Editing a Minibinder Against Dihydrolipoamide Dehydrogenase

The target is dihydrolipoamide dehydrogenase from Flavobacteriaceae, possibly a single domain of it.

Target sequence: MKNILLFLALSTTVLFTSCEGDPGPPGLDGSALLGQVFETTVNFQYNSDTNNFSSSYIAFPFTVYESDVVLMYRYEGQADIGGGQTADVWSPLPQNIFYNNGDILQYIFTNTFVDVQMLIEGNFDLSTLNDPTVTNNQIFRVAVVPAEFAKTNPSMKQVLEMMQVDSSQIEKIEL

Starting binder sequence: KKKIRRKRNYQFNFSFLKRGPDGELYKVTLVIPFVKYVDEDDDPDELKKFTKEFFDEMKELQKKFNELFQ

Predicted starting complex, target first:
């Protein structure tokens, strides 16, 4: 674990210098990644053996290559953007929830090139987590993109723009 | 069959307030991705221990940064 702290210190300098919604994704001009995004709603189940929550395994509804990168976003509702308008909020995974007592939850995902699984992990006994706003009806979008595009740390909007897909066109997978 | 390793995508995040030279408070958030590869043979007890240690180290780092960047 001491090596994790040293690695974190070195990595933070790099993260601070790479801020900023610079224009458009690199290198994929004239190509579209049609159908490489899906949306699903998860009701998480507690696992006592591992002290975490998990979704089922979810197979990709499209072909994925081992060199592809999986990106995932969690819906957090709508935010006011002025002028009487709202916008959907999508937060990239991994996503932390910090409690005042030092308890930490993290939404993460695991993947292979054939499926994904969402997890909730933390530093406390998660069987004591009794909050359906965390575990129930959680909406995720899963995108599979080339590694060079993933390096840009794209927002959900940037992913859809790169794929030339309207949010209404996103395939929804029922679990 | 080829053994397929699952990629777990964790993140270290911590935040602190720092007063700038203009007297305003700024929230600084440090985001560090961390990837762990796991497979079906991994001991669930070792995974549970790893998870607790990982987030406890994040908590300790957050506390240390709060002390350094009042």
């Amino acid at each position: 674990m001491k090596n994790i702290l040293l690695f974190l210190a070195l990595s933070t300098t790099v993260l601070f210098t790479s801020c900023e919604g610079d224009p458009g994704p690199p290198g994929l001009d004239g190509s579209a990644l049609l159908g490489q995004v899906f949306e699903t709603t998860v009701n998480f189940q507690y696992n006592s053996d591992t002290n975490n929550f998990s979704s089922s395994y979810i197979a990709f509804p499209f072909t994925v290559y081992e060199s592809d990168v999986v990106l995932m976003y969690r819906y957090e509702g709508q935010a006011d953007i002025g002028g009487g308008q709202t916008a959907d909020v999508w937060s990239p995974l991994p996503q932390n929830i910090f409690y005042n007592n030092g308890d930490i939850l993290q939404y993460i995902f695991t993947n292979t090139f054939v499926d994904v699984q969402m997890l909730i992990e933390g530093n406390f006994d998660l069987s004591t987590l009794n909050d359906p706003t965390v575990t129930n009806n959680q909406i995720f979008r899963v995108a599979v993109v080339p590694a060079e595009f993933a390096k840009t740390n794209p927002s959900m909007k940037q992913v859809l723009e790169m794929m030339q897909v309207d949010s209404s066109q996103i395939e929804k997978i029922e679990l | 069959k080829k053994k397929i390793r699952r990629k777990r995508n964790y993140q270290f995040n911590f935040s602190f307030l720092k007063r700038g030279p203009d007297g305003e408070l700024y929230k600084v958030t440090l985001v560090i991705p961390f990837v762990k590869y796991v497979d079906e043979d991994d001991d669930p007890d070792e995974l549970k221990k790893f998870t607790k240690e990982f987030f406890d180290e994040m908590k300790e780092l957050q506390k240390k940064f709060n002390e350094l960047f009042q």

All structures and binding effects here are computed rather than measured, and they may be mistaken.

The first variant is R6W/T29L. In the binder's first strand, Arg6 lies against target Tyr57, Thr110, Asn111 and Thr112, hydrogen bonds to Thr110 and forms a salt bridge with Asp115. Binder Thr29, in the second strand, has no steady contact. The model suggests that the pair lowers affinity, and the starting sequence remains the working design. The variant cannot be placed reliably on the target. Tryptophan's lack of charge is a plausible cause, though T29L may contribute.

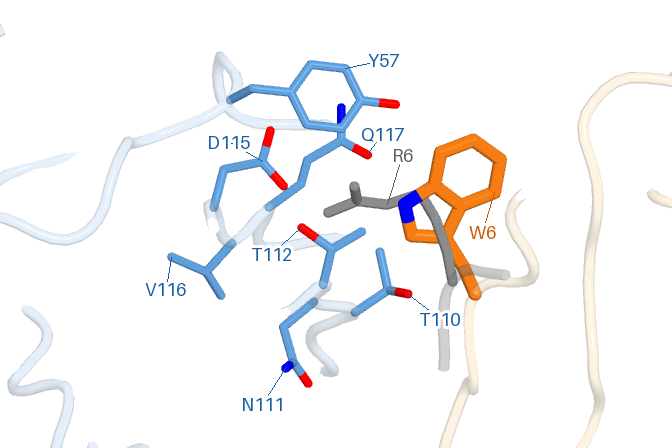
R6W near target Tyr57, Thr110 and Asp115, with the old side chain gray, the new one orange and target residues blue. Throughout, dashed lines are the polar contacts of just the one model drawn; only those that persist from model to model count as bonds in the text.

M58L alters a methionine in the binder's helix that touches target Ile104. The predicted interaction suffers, so Met58 stays. No dependable binding arrangement emerges. Both residues are hydrophobic, but branched leucine may lack the reach and flexibility needed here.

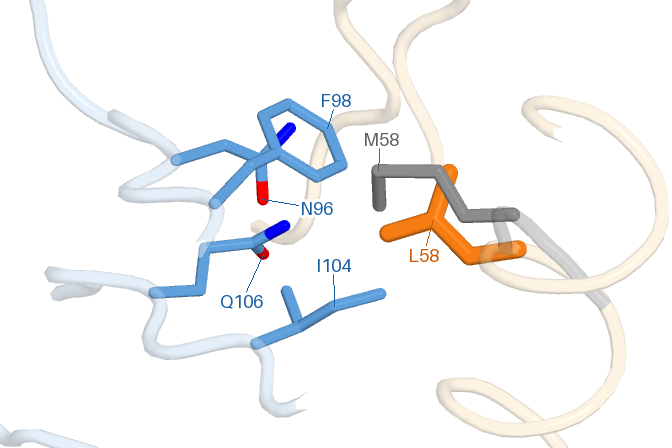
M58L with target Asn96, Phe98, Ile104 and Gln106.

R6N/L30M replaces binder Arg6, the partner of target Asp115, along with second-strand Leu30, which has no regular contact. The modelled complex seems more loosely bound, and neither edit is kept. Its geometry is again uncertain. Asparagine can hydrogen bond but is short and neutral, so the missing salt bridge may matter, although the two edits cannot be separated.

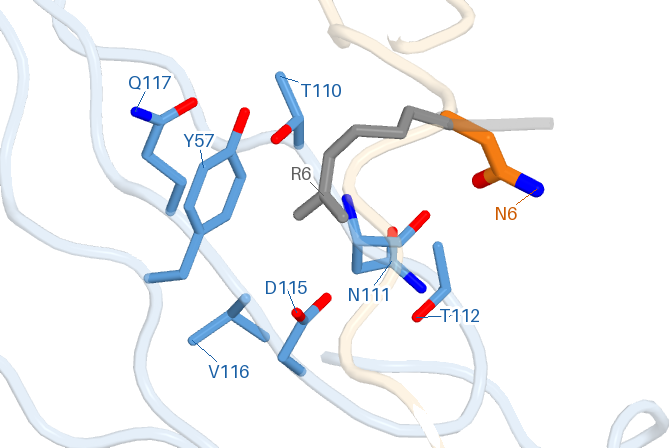
R6N, laid onto the earlier design's pose, with target Tyr57, Thr110 and Asp115.

F50W enlarges a residue in the binder's helix that makes no lasting contact with the target. Predicted affinity hardly moves, and the working design keeps Phe50. Trp50 finds no partner either, which probably explains the indifference. Elsewhere, binder Asn9 loses its side-chain contacts with target Phe109, at no evident net cost.

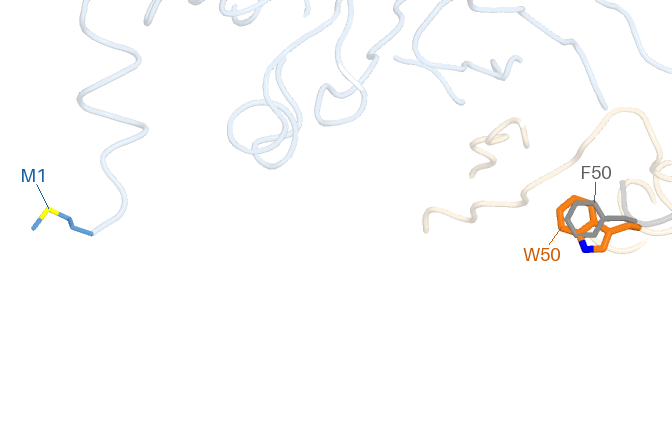
F50W with target Met1.

E57D/L61I changes two positions in the binder's helix, where Glu57 touches target Met1 and Leu61 only grazes target Leu5. The model suggests higher affinity than before, and both edits enter the working design. Neither new residue contacts the target steadily. The contacts therefore do not explain the gain, and neither edit can be credited alone.

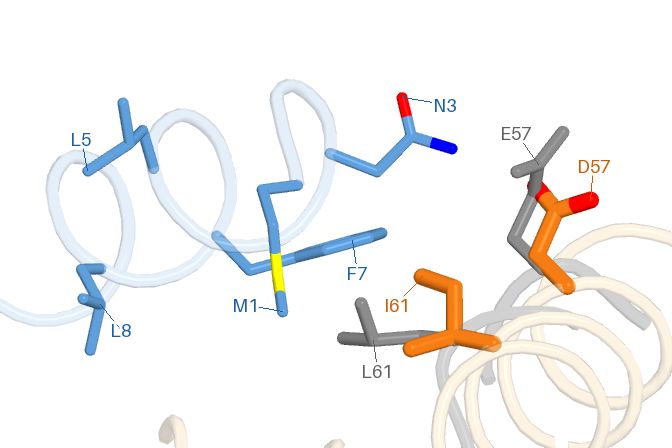
E57D/L61I with target Met1, Asn3, Leu5 and Leu8.

Q11F acts on the binder's first strand, where Gln11 rests against target Pro94 and hydrogen bonds through its backbone to Gln106. The computed interaction suffers greatly, and Gln11 is retained. The model cannot settle on a placement for this variant. A rigid, nonpolar ring may crowd a site that suits a slender amide, disturbing the backbone bond as well.

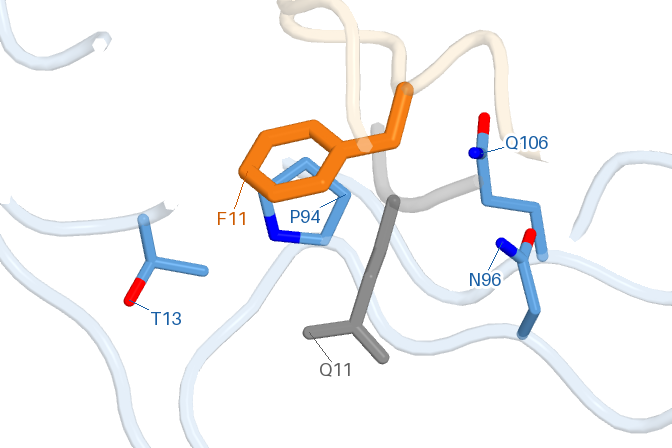
Q11F with target Pro94, Asn96 and Gln106.

N13S shortens a residue in the same binder strand that hydrogen bonds to target Asn96. The complex is predicted to be more tightly bound, and Ser13 is carried forward. Serine preserves the bond to Asn96, while binder Met58 gains contact with target Phe98. The smaller side chain may let the neighboring surfaces settle closer together.

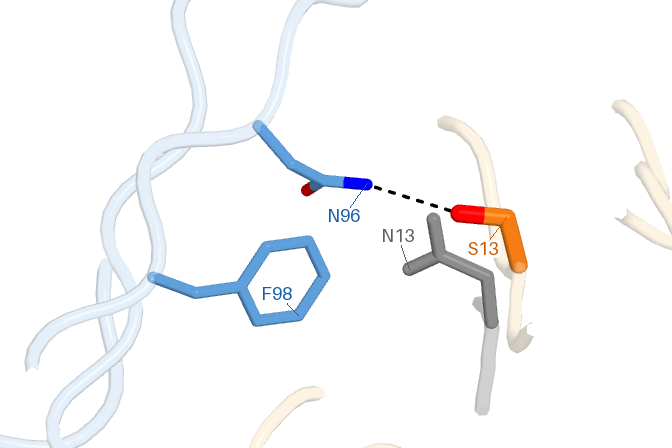
N13S with target Asn96 and Phe98.

F55Y adds a hydroxyl to a ring in the binder's helix that lies against target Ile104, Gln106, Glu121, Gly122 and Asn123. Computed affinity moves downward, so Phe55 stays. Tyr55 loses Ile104 but keeps the other neighbors. Binder Arg8, Tyr10 and Lys48 also lose packing against target Leu119, Glu121 and Asp49, respectively. Accommodating the polar hydroxyl probably nudges the ring off its hydrophobic support.

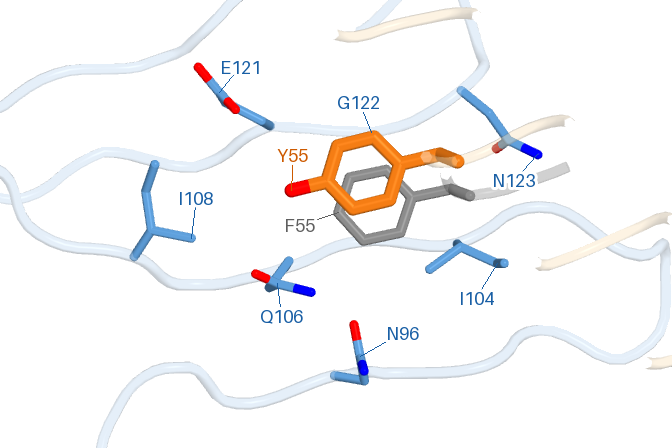
F55Y with target Ile104, Gln106, Glu121 and Asn123.

T51R replaces a threonine in the binder's helix that touches and hydrogen bonds to target Glu121. The model suggests that affinity rises, and Arg51 joins the working design. It forms a salt bridge with Glu121 and reaches the backbone of target Thr50 and Asn51 with hydrogen bonds. Binder Met58 also gains target Asn96. Charge pairing and longer reach apparently outweigh the packing lost between binder Arg8 and target Leu119, and between binder Lys48 and target Asp49 and Thr50.

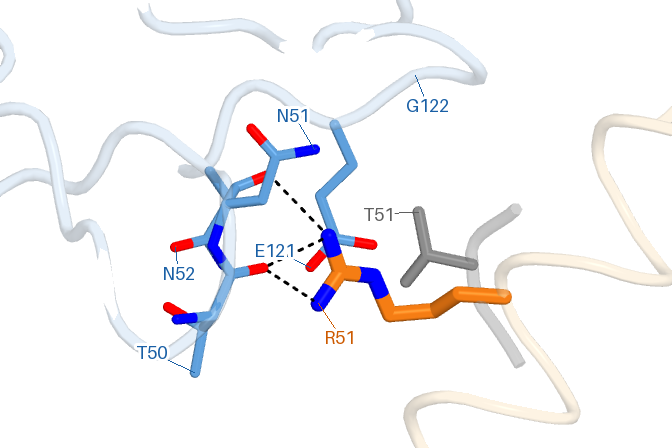
T51R with target Thr50, Asn51 and Glu121.

F55R puts arginine in place of the binder ring that spans target Ile104, Gln106 and Glu121 through Asn123. The predicted interaction suffers severely, and the edit is dropped. No trustworthy complex results. Taken with F55Y, this suggests that the site needs a nonpolar face, even though an acidic target residue borders it.

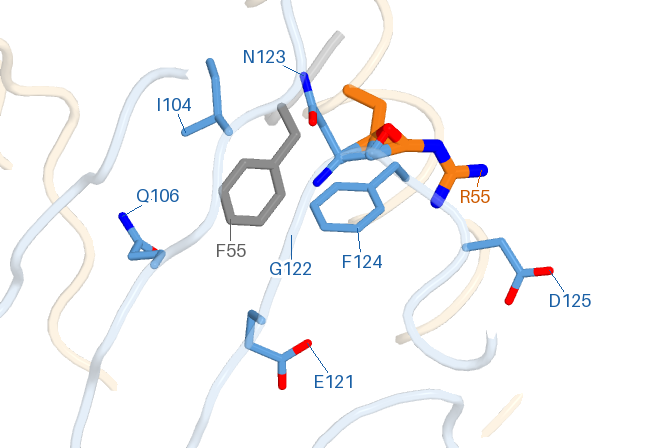
F55R with target Ile104, Gln106, Glu121 and Asn123.

Y37R changes a tyrosine in the binder's second strand that leans against target Glu20. The modelled complex seems far more loosely bound, so Tyr37 remains. The binder's position becomes uncertain, leaving no evidence of a new salt bridge. The ring may provide packing, or support for the binder's own fold, that arginine cannot replace.

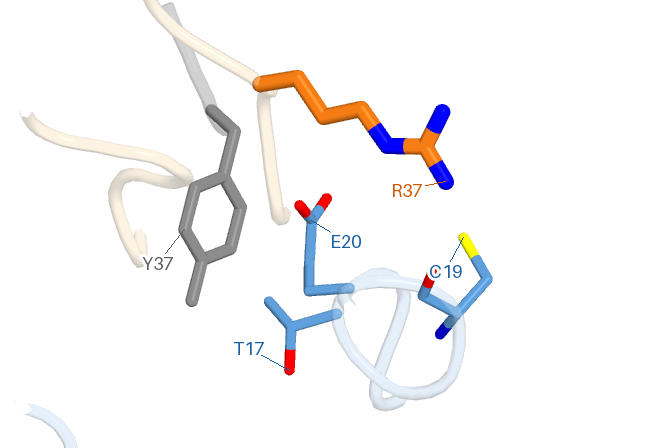
Y37R, laid onto the earlier design's pose, with target Thr17, Cys19 and Glu20.

R8Y replaces a first-strand binder arginine that touches target Thr110 and forms a salt bridge with Glu121. Expected affinity moves downward, and Arg8 is kept. Tyr8 contacts Thr110 and Leu119, and binder Gln11 gains a hydrogen bond to target Asn96. However, the salt bridge disappears, as do binder Arg51's bond to the target Asn51 backbone and binder Met58's contact with target Phe98. The added packing seems a poor exchange for the charge pair.

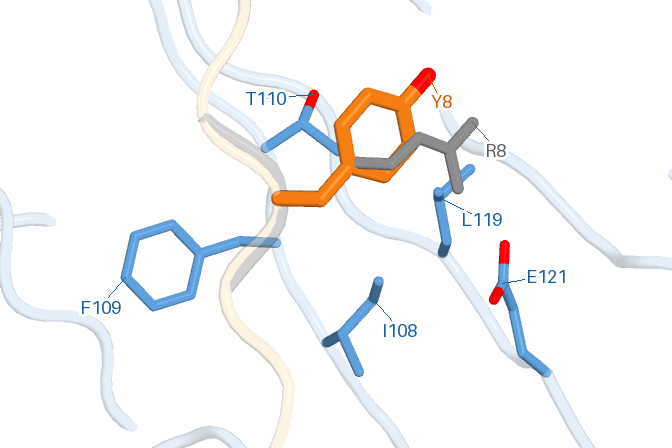
R8Y with target Thr110, Leu119 and Glu121.

R6V changes only binder Arg6, which stretches across target Tyr57 and Thr110 through Thr112 and pairs with Asp115. The model suggests much lower affinity, and the working design is unchanged. Val6 merely touches Thr110, with no hydrogen bond or salt bridge. This isolates the importance of position 6 and fits the earlier tryptophan and asparagine variants: the site appears to need length and positive charge together.

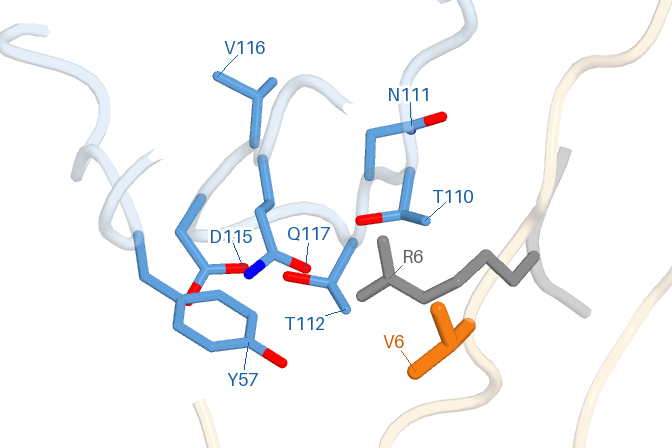
R6V with target Tyr57, Thr110, Thr112 and Asp115.

R5N/K7Y edits the residues on either side. Binder Arg5, in a loop, forms a salt bridge with target Glu20, while first-strand Lys7 pairs backbone to backbone with target Asn111. The computed interaction suffers badly, and both edits are discarded. Asn5 has no steady partner, Tyr7 bonds through its backbone to target Thr110 instead, and the binder shifts. Binder Asn9 loses its backbone pairing with target Phe109, and binder Arg6 no longer touches Asn111. New contacts, from binder Arg8 to target Ile108 and Leu119 and from binder Ile32 to target Val14, do not compensate. Lost charge and disturbed strand pairing are likely causes, but neither edit can be singled out.

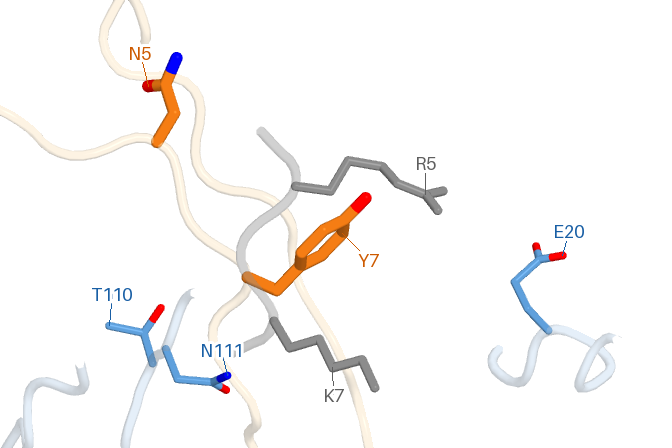
R5N/K7Y with target Glu20, Thr110 and Asn111.

Y10T shrinks a first-strand binder residue that lies against target Ile108 and Glu121 and hydrogen bonds to the latter. The predicted complex seems much more loosely bound, so Tyr10 stays. Thr10 touches only target Thr110, and the binder changes position. Threonine retains a hydroxyl, but probably lacks both the reach to deliver it to Glu121 and the surface to cover Ile108.

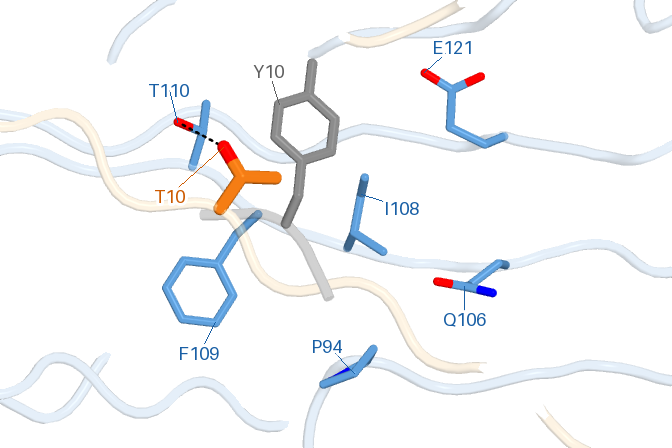
Y10T with target Ile108, Thr110 and Glu121.

I32T makes a residue in the binder's second strand more polar, at a position that just brushes target Val14. Predicted affinity drops sharply, and Ile32 is retained. Thr32 has no stable target contact, and the binder sits differently. So faint a contact hardly explains the loss, and isoleucine may instead help hold the binder's own structure together.

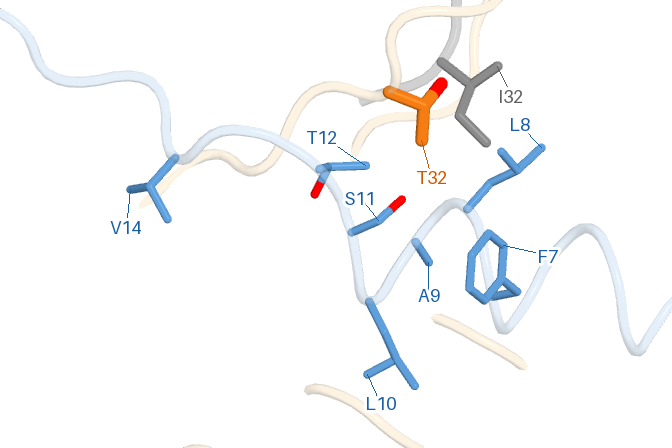
I32T with target Leu8, Thr12 and Val14.

The best design overall carries N13S/T51R/E57D/L61I. It is predicted to bind far better than the starting design, with a confidently modelled interface.

Final binder sequence: KKKIRRKRNYQFSFSFLKRGPDGELYKVTLVIPFVKYVDEDDDPDELKKFRKEFFDDMKEIQKKFNELFQ

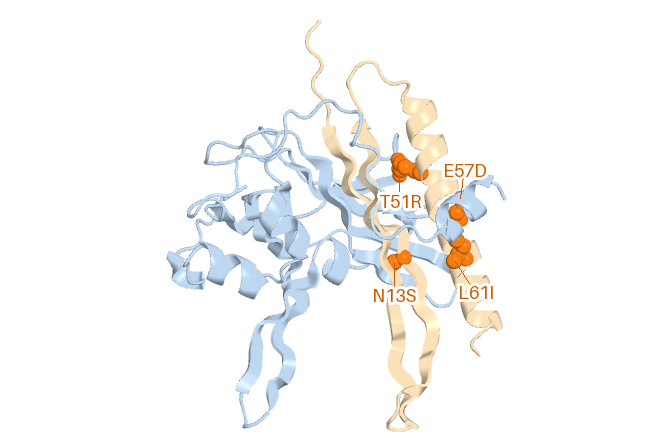
The whole final complex, with the target pale blue, the binder pale orange and side chains that differ from the start as orange spheres.

Against this target, the predictions favor a binder strand whose backbone pairs with target Phe109 and Asn111 through positions 9 and 7. Long, positive side chains suit the nearby acidic residues: binder Arg6 meets target Asp115, binder Arg8 and Arg51 meet target Glu121, and binder Arg5 meets target Glu20, though Arg5 is never tested alone. Binder position 10 favors tyrosine, which covers target Ile108 while bonding to Glu121. Position 11 favors a slender polar residue beside target Pro94, and position 13 a small hydrogen-bonding one beside target Asn96.

On the binder's helix, the predictions favor nonpolar Phe55 and flexible Met58 over target Ile104, with Met58 also reaching target Phe98. Asp57 and Ile61 are favored as a pair, for reasons the contacts leave open. The changes to avoid are removing the paired arginines, shortening Tyr10, putting a bulky ring at position 11, adding polarity at 32 or 55, and branching the side chain at 58. An acidic target neighbor is not reason enough to introduce arginine, since at binder positions 37 and 55 the predictions strongly prefer the original aromatic rings.